Biochemist: The target is a CoA-binding protein from Aquificota: MVSEHLMEIVKKARTIAVVGASPREGRPSLRIYRFLKERGYRVFPVNPNCPSVDGDPTYPSLLAIEEDVDLFRRKDKVLEGAVKKRVKLIWMQEGVVNPQAARLAEEAGIPVVMDRCIYKELMAL

The starting antibody Fv, numbered sequentially along each chain, is: VH: QVQLQESGPGLVAPSQSLSITCTVSGFSLDDNNVNWVRQPPGKGLEWLGMIWPDGSTEYNSALKSRLSISKDNSKSQVFLKMNSLHTDDTARYYCARLYLGALAYWGQGTTLTVSS VL: DIVLTQSPASLSASVGETVTITCRASGNIKNQLAWYQQKQGKSPQLLVYYAKFLFDGVPSRFSGSGSGTQYSLKINSLQPDDFGSYYCQHPGPWIWTFGGGTKLEIK

Backbone model:
């Protein structure tokens, strides 16, 4: 269960960078990407392997995004740039667990949610 | 690691068709765009087109009527076909993998000469 | 369609000098610009992606900058190995274009 405090950070956030959103129709990650846009977030797609997702040009990395990023949602274990970007929370998607990376982020003052589906947690509100 | 290698006919007569194969390794065609680029002798780079993970394509509008890009994900191969060849189609032809929003990995290229 | 205009078309400089190559886009490309180096007889090699980030293994004497429609590649402390052609490219989501190239010759 994600704590009430962490979910308040998520609810108040305005911007989210999403790693691993697929450009392919029918993929769960594309549905989650669209859901976040429909929920009212300004969503920045991070995908180094494809030039766009859902018609939106991709960013090669978190640090390429010039705007402030409140939430950093990941499908992998790499936290590259999140501390330097000063994101407010790191969300490691369902199936992603990296306690060492979480400790480093929390030592820098950035809370981490691990192994949770952001879609399911937002729907349960 | 990541490798791309082009193979083609080398020499082709005008009005004939070109077929070049790009064989890739170290990455999956299910998750990556691949691009085709050519370079005439002594001239600059010209983008020809790209193929998406789902098999959809985009082409240089000036060449679109003559180009076809396809792939076979299971064989790790991407194919470039060009019809109605002219002598100004003489060039080195490259395939390249998109990474970080740029063409980060290139094949060595294969030279096509169109000559009567 | 975006058109990229590179300048200069050719440039001569001495080892140790600093040079700057420019790329102008016909519309705002929002930092979606890459720089490539091509040595004689070789494939192009990526130097800079997304206007300002160095690709792995590229020496720090290379740097990219710019925004909107105006972009630059700077090479500090020019080395003999830097001789060759340089291309900018807009890797847009649908249609990709290259600049016309800049030939860098070492005096």
């Amino acid at each position: 269960m994600v704590s009430e405090h962490l979910m308040e950070i998520v609810k108040k956030a305005r911007t989210i960078a999403v790693v691993g959103a697929s450009p392919r129709e029918g993929r769960p990650s594309l549905r989650i990407y669209r859901f976040l846009k429909e929920r009212g977030y300004r969503v920045f797609p991070v995908n180094p392997n494809c030039p766009s997702v859902d018609g939106d040009p991709t960013y090669p990395s978190l640090l390429a995004i010039e705007e402030d990023v409140d939430l950093f949602r990941r499908k992998d274990k790499v936290l590259e740039g999140a501390v330097k970007k000063r994101v407010k929370l790191i969300w490691m998607q369902e199936g992603v667990v990296n306690p060492q990376a979480a400790r480093l982020a929390e030592e820098a003052g950035i809370p981490v949610v691990m192994d949770r589906c952001i879609y399911k947690e937002l729907m349960a509100l | 690691q990541v490798q791309l290698q082009e193979s083609g006919p080398g020499l082709v007569a005008p009005s004939q068709s070109l077929s070049i194969t790009c064989t890739v390794s170290g990455f999956s065609l299910d998750d990556n765009n691949v691009n085709w680029v050519r370079q005439p002798p002594g001239k600059g780079l010209e983008w020809l087109g790209m193929i998406w993970p789902d098999g959809s394509t985009e082409y240089n509008s000036a060449l679109k009527s003559r180009l076809s890009i396809s792939k076979d994900n299971s064989k790790s191969q991407v194919f470039l076909k060009m019809n109605s060849l002219h002598t100004d189609d003489t060039a080195r032809y490259y395939c390249a993998r998109l990474y970080l929003g740029a063409l980060a990995y290139w094949g060595q290229g294969t030279t096509l000469t169109v000559s009567s | 369609d975006i058109v990229l205009t590179q300048s200069p078309a050719s440039l001569s400089a001495s080892v140790g000098e600093t040079v700057t190559i420019t790329c102008r886009a016909s519309g705002n490309i929002k930092n979606q610009l890459a720089w490539y180096q091509q040595k004689q007889g070789k494939s192009p090699q990526l130097l800079v992606y997304y206007a300002k980030f160095l690709f792995d293994g590229v020496p720090s004497r290379f740097s990219g900058s710019g925004s909107g429609t105006q972009y630059s590649l700077k090479i500090n402390s020019l080395q003999p190995d830097d001789f060759g052609s340089y291309y900018c490219q807009h890797p847009g989501p649908w249609i990709w274009t290259f600049g016309g190239g800049t030939k860098l010759e070492i005096k």

Structural biologist: Every structure and binding outcome here is a prediction, with no measurement behind it.

Biochemist: The first trial combines light Tyr50Leu and Lys52Tyr in CDR-L2. Tyr50 lies against target Tyr59, Pro60 and Ala64, while Lys52 grazes target Glu66. Does the variant hold on more tightly?

Structural biologist: Seemingly not; its predicted grip loosens greatly, and no reliable pose emerges. Leucine may cover that patch less well than an aromatic ring, though either replacement could be responsible.

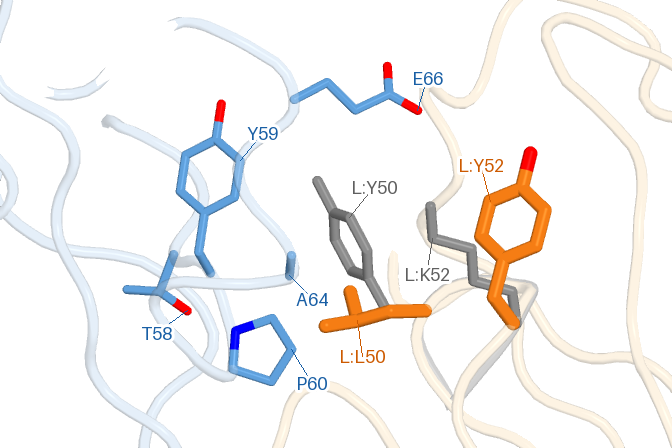
Light Tyr50Leu and Lys52Tyr overlaid on the earlier pose near target Tyr59, Pro60, Ala64 and Glu66, with old side chains gray, new ones orange and target residues blue. Only one of the repeated predictions is pictured each time, with dashes for its possible hydrogen bonds; the description keeps to bonds found in a majority of the models.

Biochemist: Heavy Pro53, in CDR-H2, rests on target Arg24 and Cys50. What does Pro53Arg do?

Structural biologist: Predicted binding falls sharply, with no trustworthy placement. Arginine probably brings unwelcome positive charge beside target Arg24, and gives up proline's rigidity.

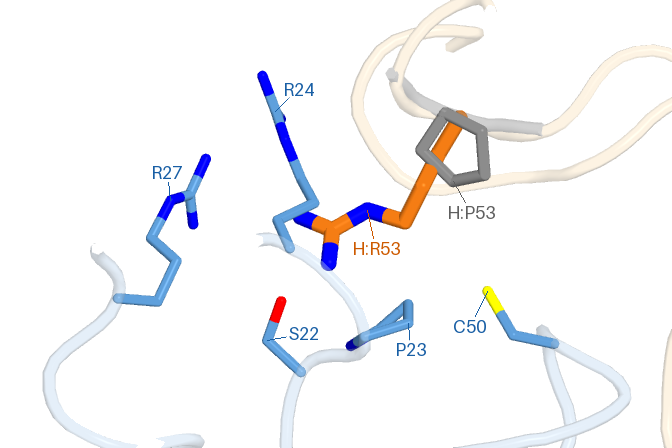
Heavy Pro53Arg overlaid on the earlier pose near target Arg24, Arg27 and Cys50.

Biochemist: Heavy Tyr99, in CDR-H3, leans on target Pro48. Would Tyr99Gly be worth keeping?

Structural biologist: No, modelled binding declines steeply and the docking becomes uncertain. Glycine likely both removes ring-on-proline packing and slackens the loop.

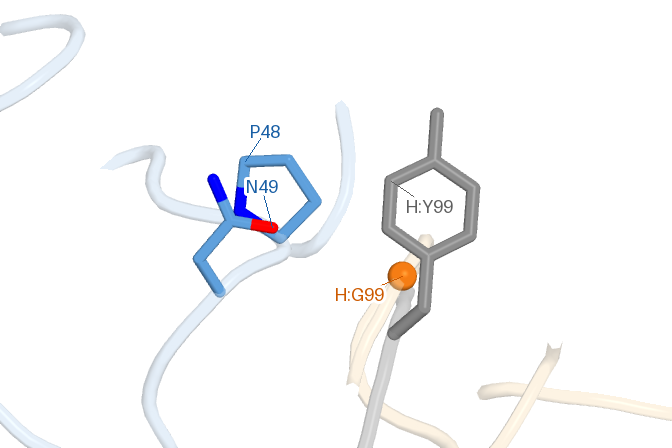
Heavy Tyr99Gly with target Pro48 and Asn49.

Biochemist: Next door, heavy Leu98 contacts target Asn49, Cys50 and Pro51. Does Leu98Asp improve, impair or maintain binding?

Structural biologist: It is predicted to impair it severely, leaving no dependable pose. A carboxylate is presumably costly to bury against this uncharged stretch.

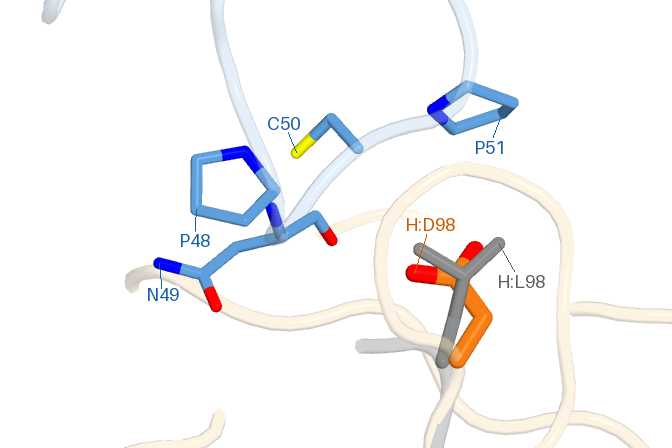
Heavy Leu98Asp overlaid on the earlier pose beside target Pro48 through Pro51.

Biochemist: Now take heavy Leu98Val with Leu100Val. Leu100 touches target Pro60 and makes a backbone hydrogen bond with target Pro48. Improvement or regression?

Structural biologist: A predicted regression, and the pose changes. Val100 keeps both interactions, but Val98 reaches only target Asn49. Valine may be too short at 98, although the pairing leaves that unproven.

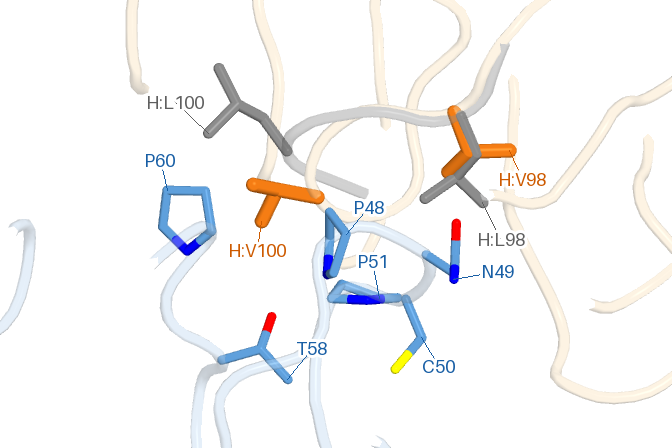
Heavy Leu98Val and Leu100Val near target Asn49, Pro51 and Pro60, with the old binder overlaid on the new pose.

Biochemist: Light Gly92, in CDR-L3, just brushes target Pro51. True or false: Gly92Ser binds less tightly.

Structural biologist: False; computed binding is roughly equal. Serine makes no lasting target contact, suggesting a peripheral position.

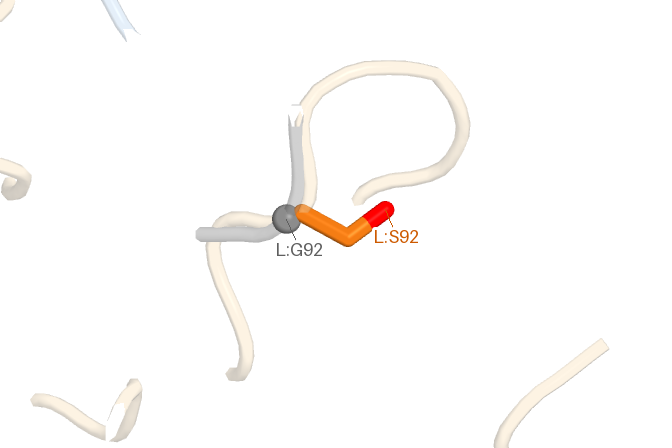
Light Gly92Ser, with no target residue near enough to draw.

Biochemist: Light Tyr49, a framework residue, sits against target Pro60. Does Tyr49Met tighten the hold?

Structural biologist: Seemingly not; the modelled hold is far weaker, with no convincing pose. Flexible methionine is probably a poor substitute for a flat ring against proline.

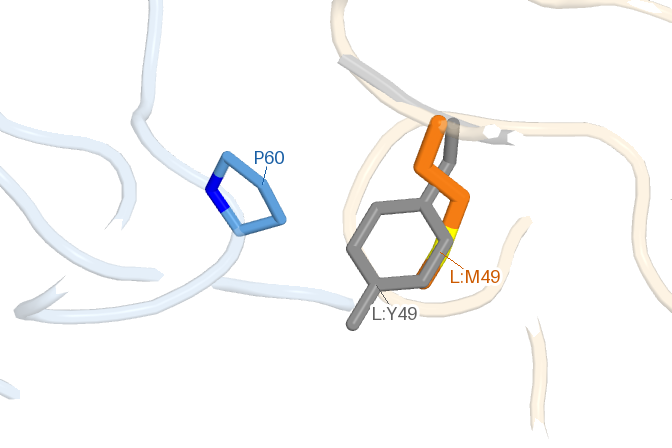
Light Tyr49Met overlaid on the earlier pose beside target Pro60.

Biochemist: Back at light Gly92, on the fringe of target Pro51, what follows from Gly92Val?

Structural biologist: Predicted binding is essentially unaltered. Valine finds no stable contact either, and heavy Asn33 loses its backbone hydrogen bond with target Asn49, at no evident cost. The starting sequence remains the working design.

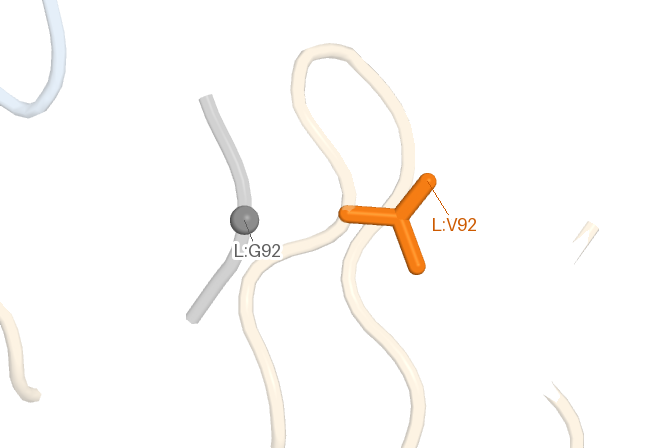
Light Gly92Val, with no target residue within drawing range.

Biochemist: Consider heavy Leu98Met with light Gln32Arg. Leu98 covers target Asn49 through Pro51, while Gln32, in CDR-L1, skims target Pro57. Are they worth adopting?

Structural biologist: Yes, predicted binding improves, and both enter the working design. Met98 keeps all of leucine's partners. Arg32 lies along target Pro57 and hydrogen-bonds to the backbone of target Thr58. Arginine's reach plausibly helps, but the credit cannot be divided.

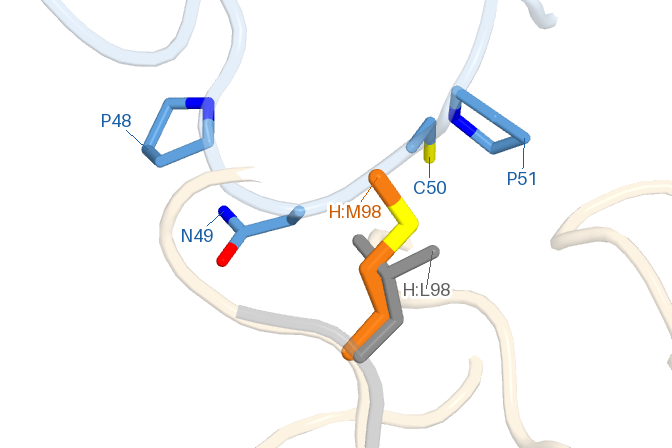
Heavy Leu98Met beside target Pro48 through Pro51.

Biochemist: With heavy Met98 now against that stretch, what would you estimate for Met98Pro?

Structural biologist: It likely impairs binding badly; the model settles on no credible pose. Proline lacks the reach and may distort CDR-H3. Together, the variants here suggest a need for a long nonpolar side chain.

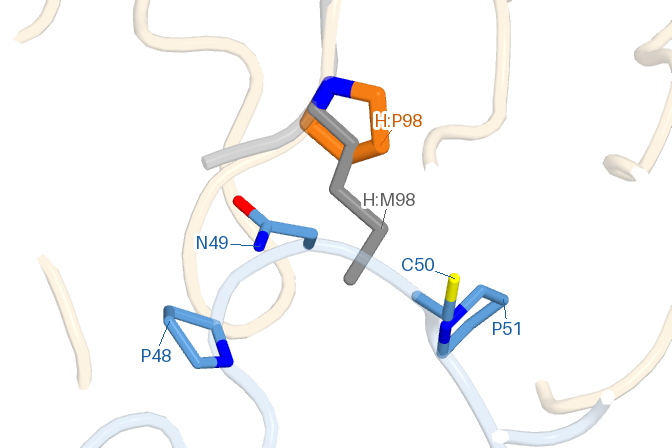
Heavy Met98Pro overlaid on the earlier pose beside target Pro48 through Pro51.

Biochemist: Light Trp96, in CDR-L3, makes only glancing contact with target Pro51. Is Trp96Ser a step forward or back?

Structural biologist: A predicted step forward, so it joins the working design. Ser96 has no persistent target contact, but target Ser52 gains a hydrogen bond from heavy Trp52 and packing from light Trp94. Removing the bulky ring may let those residues settle closer.

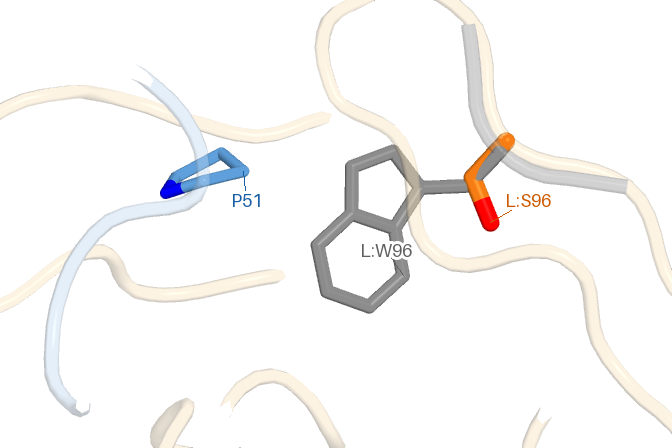
Light Trp96Ser with target Pro51.

Biochemist: Heavy Asn32, in CDR-H1, touches target Asn49, and light Pro93, in CDR-L3, meets target Pro51 and Pro57. True or false: Asn32Tyr with Pro93Val weakens binding.

Structural biologist: True, and greatly, by prediction. Tyr32 still touches target Asn49, while Val93 trades target Pro51 for Ser52. Despite some new packing elsewhere, heavy Asn33 loses its backbone bond to target Asn49 and its contact with Cys50, and heavy Met50 leaves target Pro51. Either replacement could be unsettling the fit around this loop.

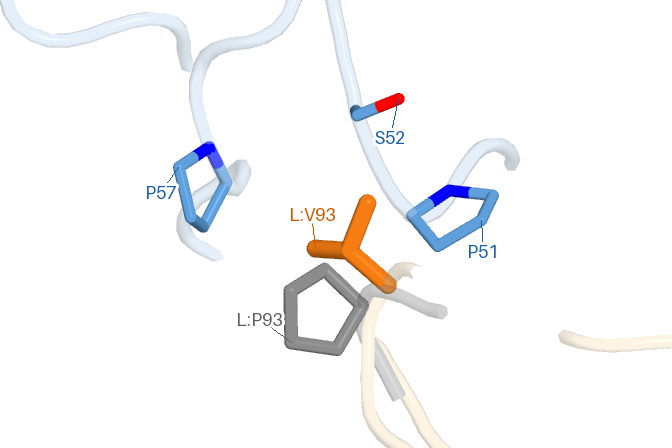
Light Pro93Val with target Pro51, Ser52 and Pro57.

Biochemist: Heavy Asp54, in CDR-H2, grazes target Pro23, and light Asn31, in CDR-L1, hydrogen-bonds to target Glu66. Does Asp54Asn with Asn31Lys grip better?

Structural biologist: Seemingly not; the computed grip stays similar, so neither is kept. Asn54 remains marginal, and Lys31 rests against target Glu66 in a salt bridge. That charge pair may be worth little more than the hydrogen bond it replaces.

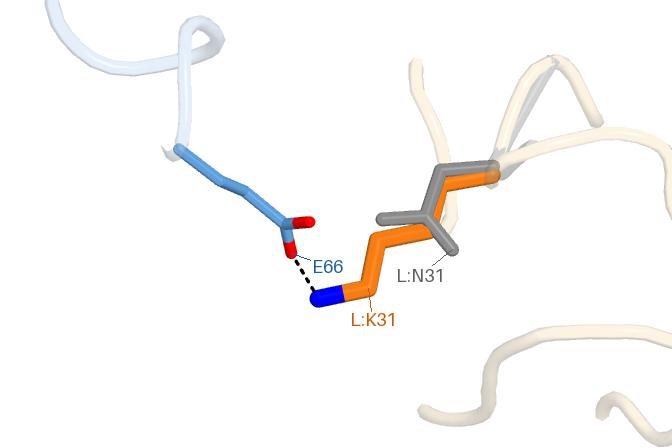
Light Asn31Lys with target Glu66.

Biochemist: What about heavy Asp54Asn, at the edge of target Pro23, with heavy Glu58Asn? Glu58 is also in CDR-H2 and has no regular target contact.

Structural biologist: Predicted binding is reduced. Asn54 grazes target Pro23 and Arg24, Asn58 stays out of contact, and heavy Trp52's hydrogen bond to target Ser52 gives way to packing. The effect seems indirect, perhaps from removing two negative charges from one loop.

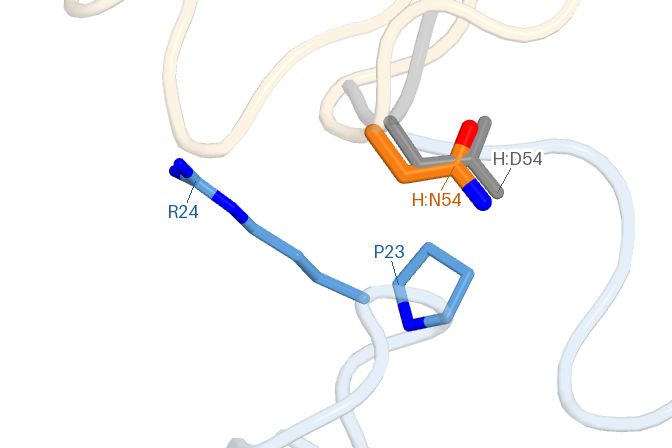
Heavy Asp54Asn with target Pro23 and Arg24.

Biochemist: Heavy Leu100 engages target Pro48 and Pro60, and light Pro93 touches target Pro51 and Pro57. Would Leu100Lys with Pro93Val be worth keeping?

Structural biologist: No, modelled binding drops steeply. Lys100 retains the backbone bond but leaves target Pro60, and Val93 again swaps target Pro51 for Ser52. Heavy Trp52 loses its hydrogen bond, and light Trp94 comes off target Ser52 and Gly55. Both Val93 variants fare poorly, hinting that proline shapes CDR-L3, though neither isolates it.

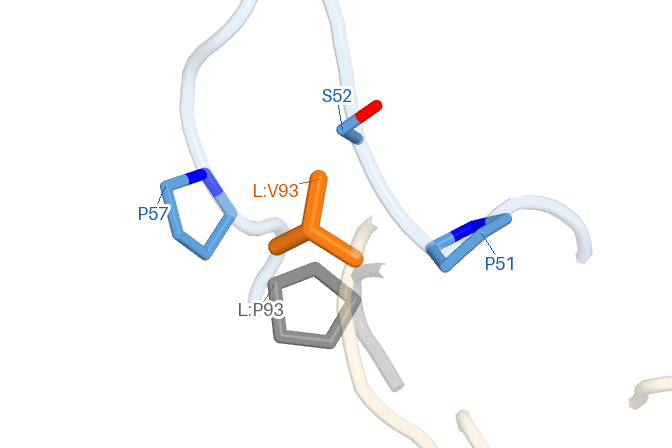
Light Pro93Val beside target Pro51, Ser52 and Pro57.

Biochemist: And heavy Asp54Asn alone, where aspartate just reaches target Pro23?

Structural biologist: It likely maintains predicted binding, and is not adopted. Asparagine makes the same faint contact. The earlier decline therefore probably involves heavy Glu58Asn, alone or in combination.

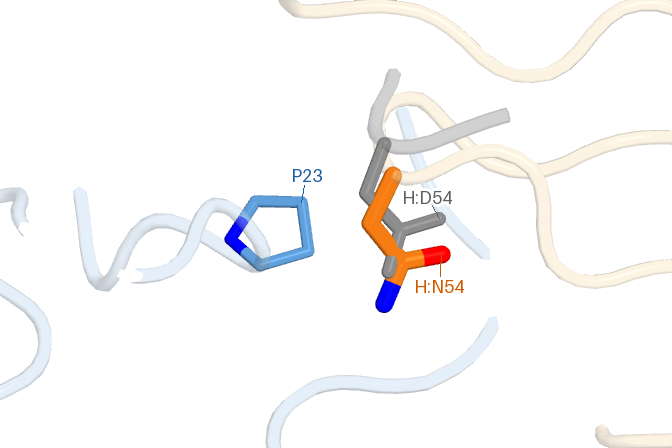
Heavy Asp54Asn with target Pro23.

Biochemist: Which design comes out best?

Structural biologist: The one carrying heavy Leu98Met with light Gln32Arg and Trp96Ser. Its predicted binding is far better than the start's, with moderate confidence in the interface. Its sequence is: VH: QVQLQESGPGLVAPSQSLSITCTVSGFSLDDNNVNWVRQPPGKGLEWLGMIWPDGSTEYNSALKSRLSISKDNSKSQVFLKMNSLHTDDTARYYCARMYLGALAYWGQGTTLTVSS VL: DIVLTQSPASLSASVGETVTITCRASGNIKNRLAWYQQKQGKSPQLLVYYAKFLFDGVPSRFSGSGSGTQYSLKINSLQPDDFGSYYCQHPGPWISTFGGGTKLEIK

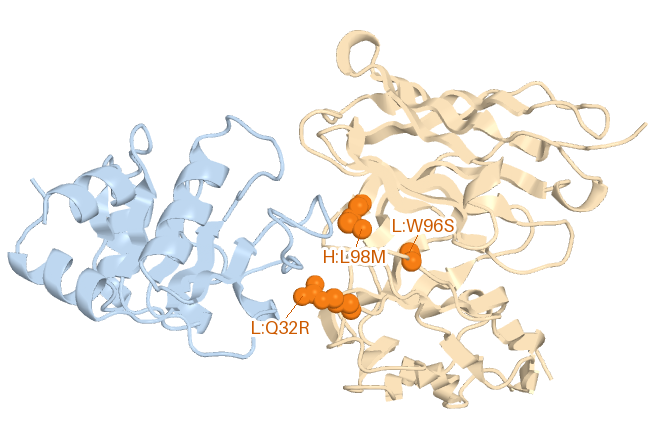
The final complex, with the target pale blue, the binder pale orange and the changed side chains as orange spheres.

Biochemist: So what does this target want from a binder?

Structural biologist: The predictions favor nonpolar packing on its proline-rich loops, anchored by backbone hydrogen bonds from heavy Asn33 to target Asn49 and from heavy Leu100 and Gly101 to target Pro48. They favor methionine or leucine at heavy 98, a nonpolar residue at heavy 100, and tyrosine rings at heavy 99 against target Pro48 and at light 49, and probably light 50, against target Pro60. Proline suits heavy 53 and probably light 93.

Light Arg32 reaches the backbone of target Thr58, and a small residue at light 96 seems to help heavy Trp52 and light Trp94 engage target Ser52. At the edge, heavy Asp30 and Asp31 pair with target Arg24 and Arg27, while light 31, light 92 and heavy 54 offer little gain from the residues tried. The predictions argue against stripping out those tyrosines, putting aspartate or proline at heavy 98, or placing arginine at heavy 53, beside the target's own arginines.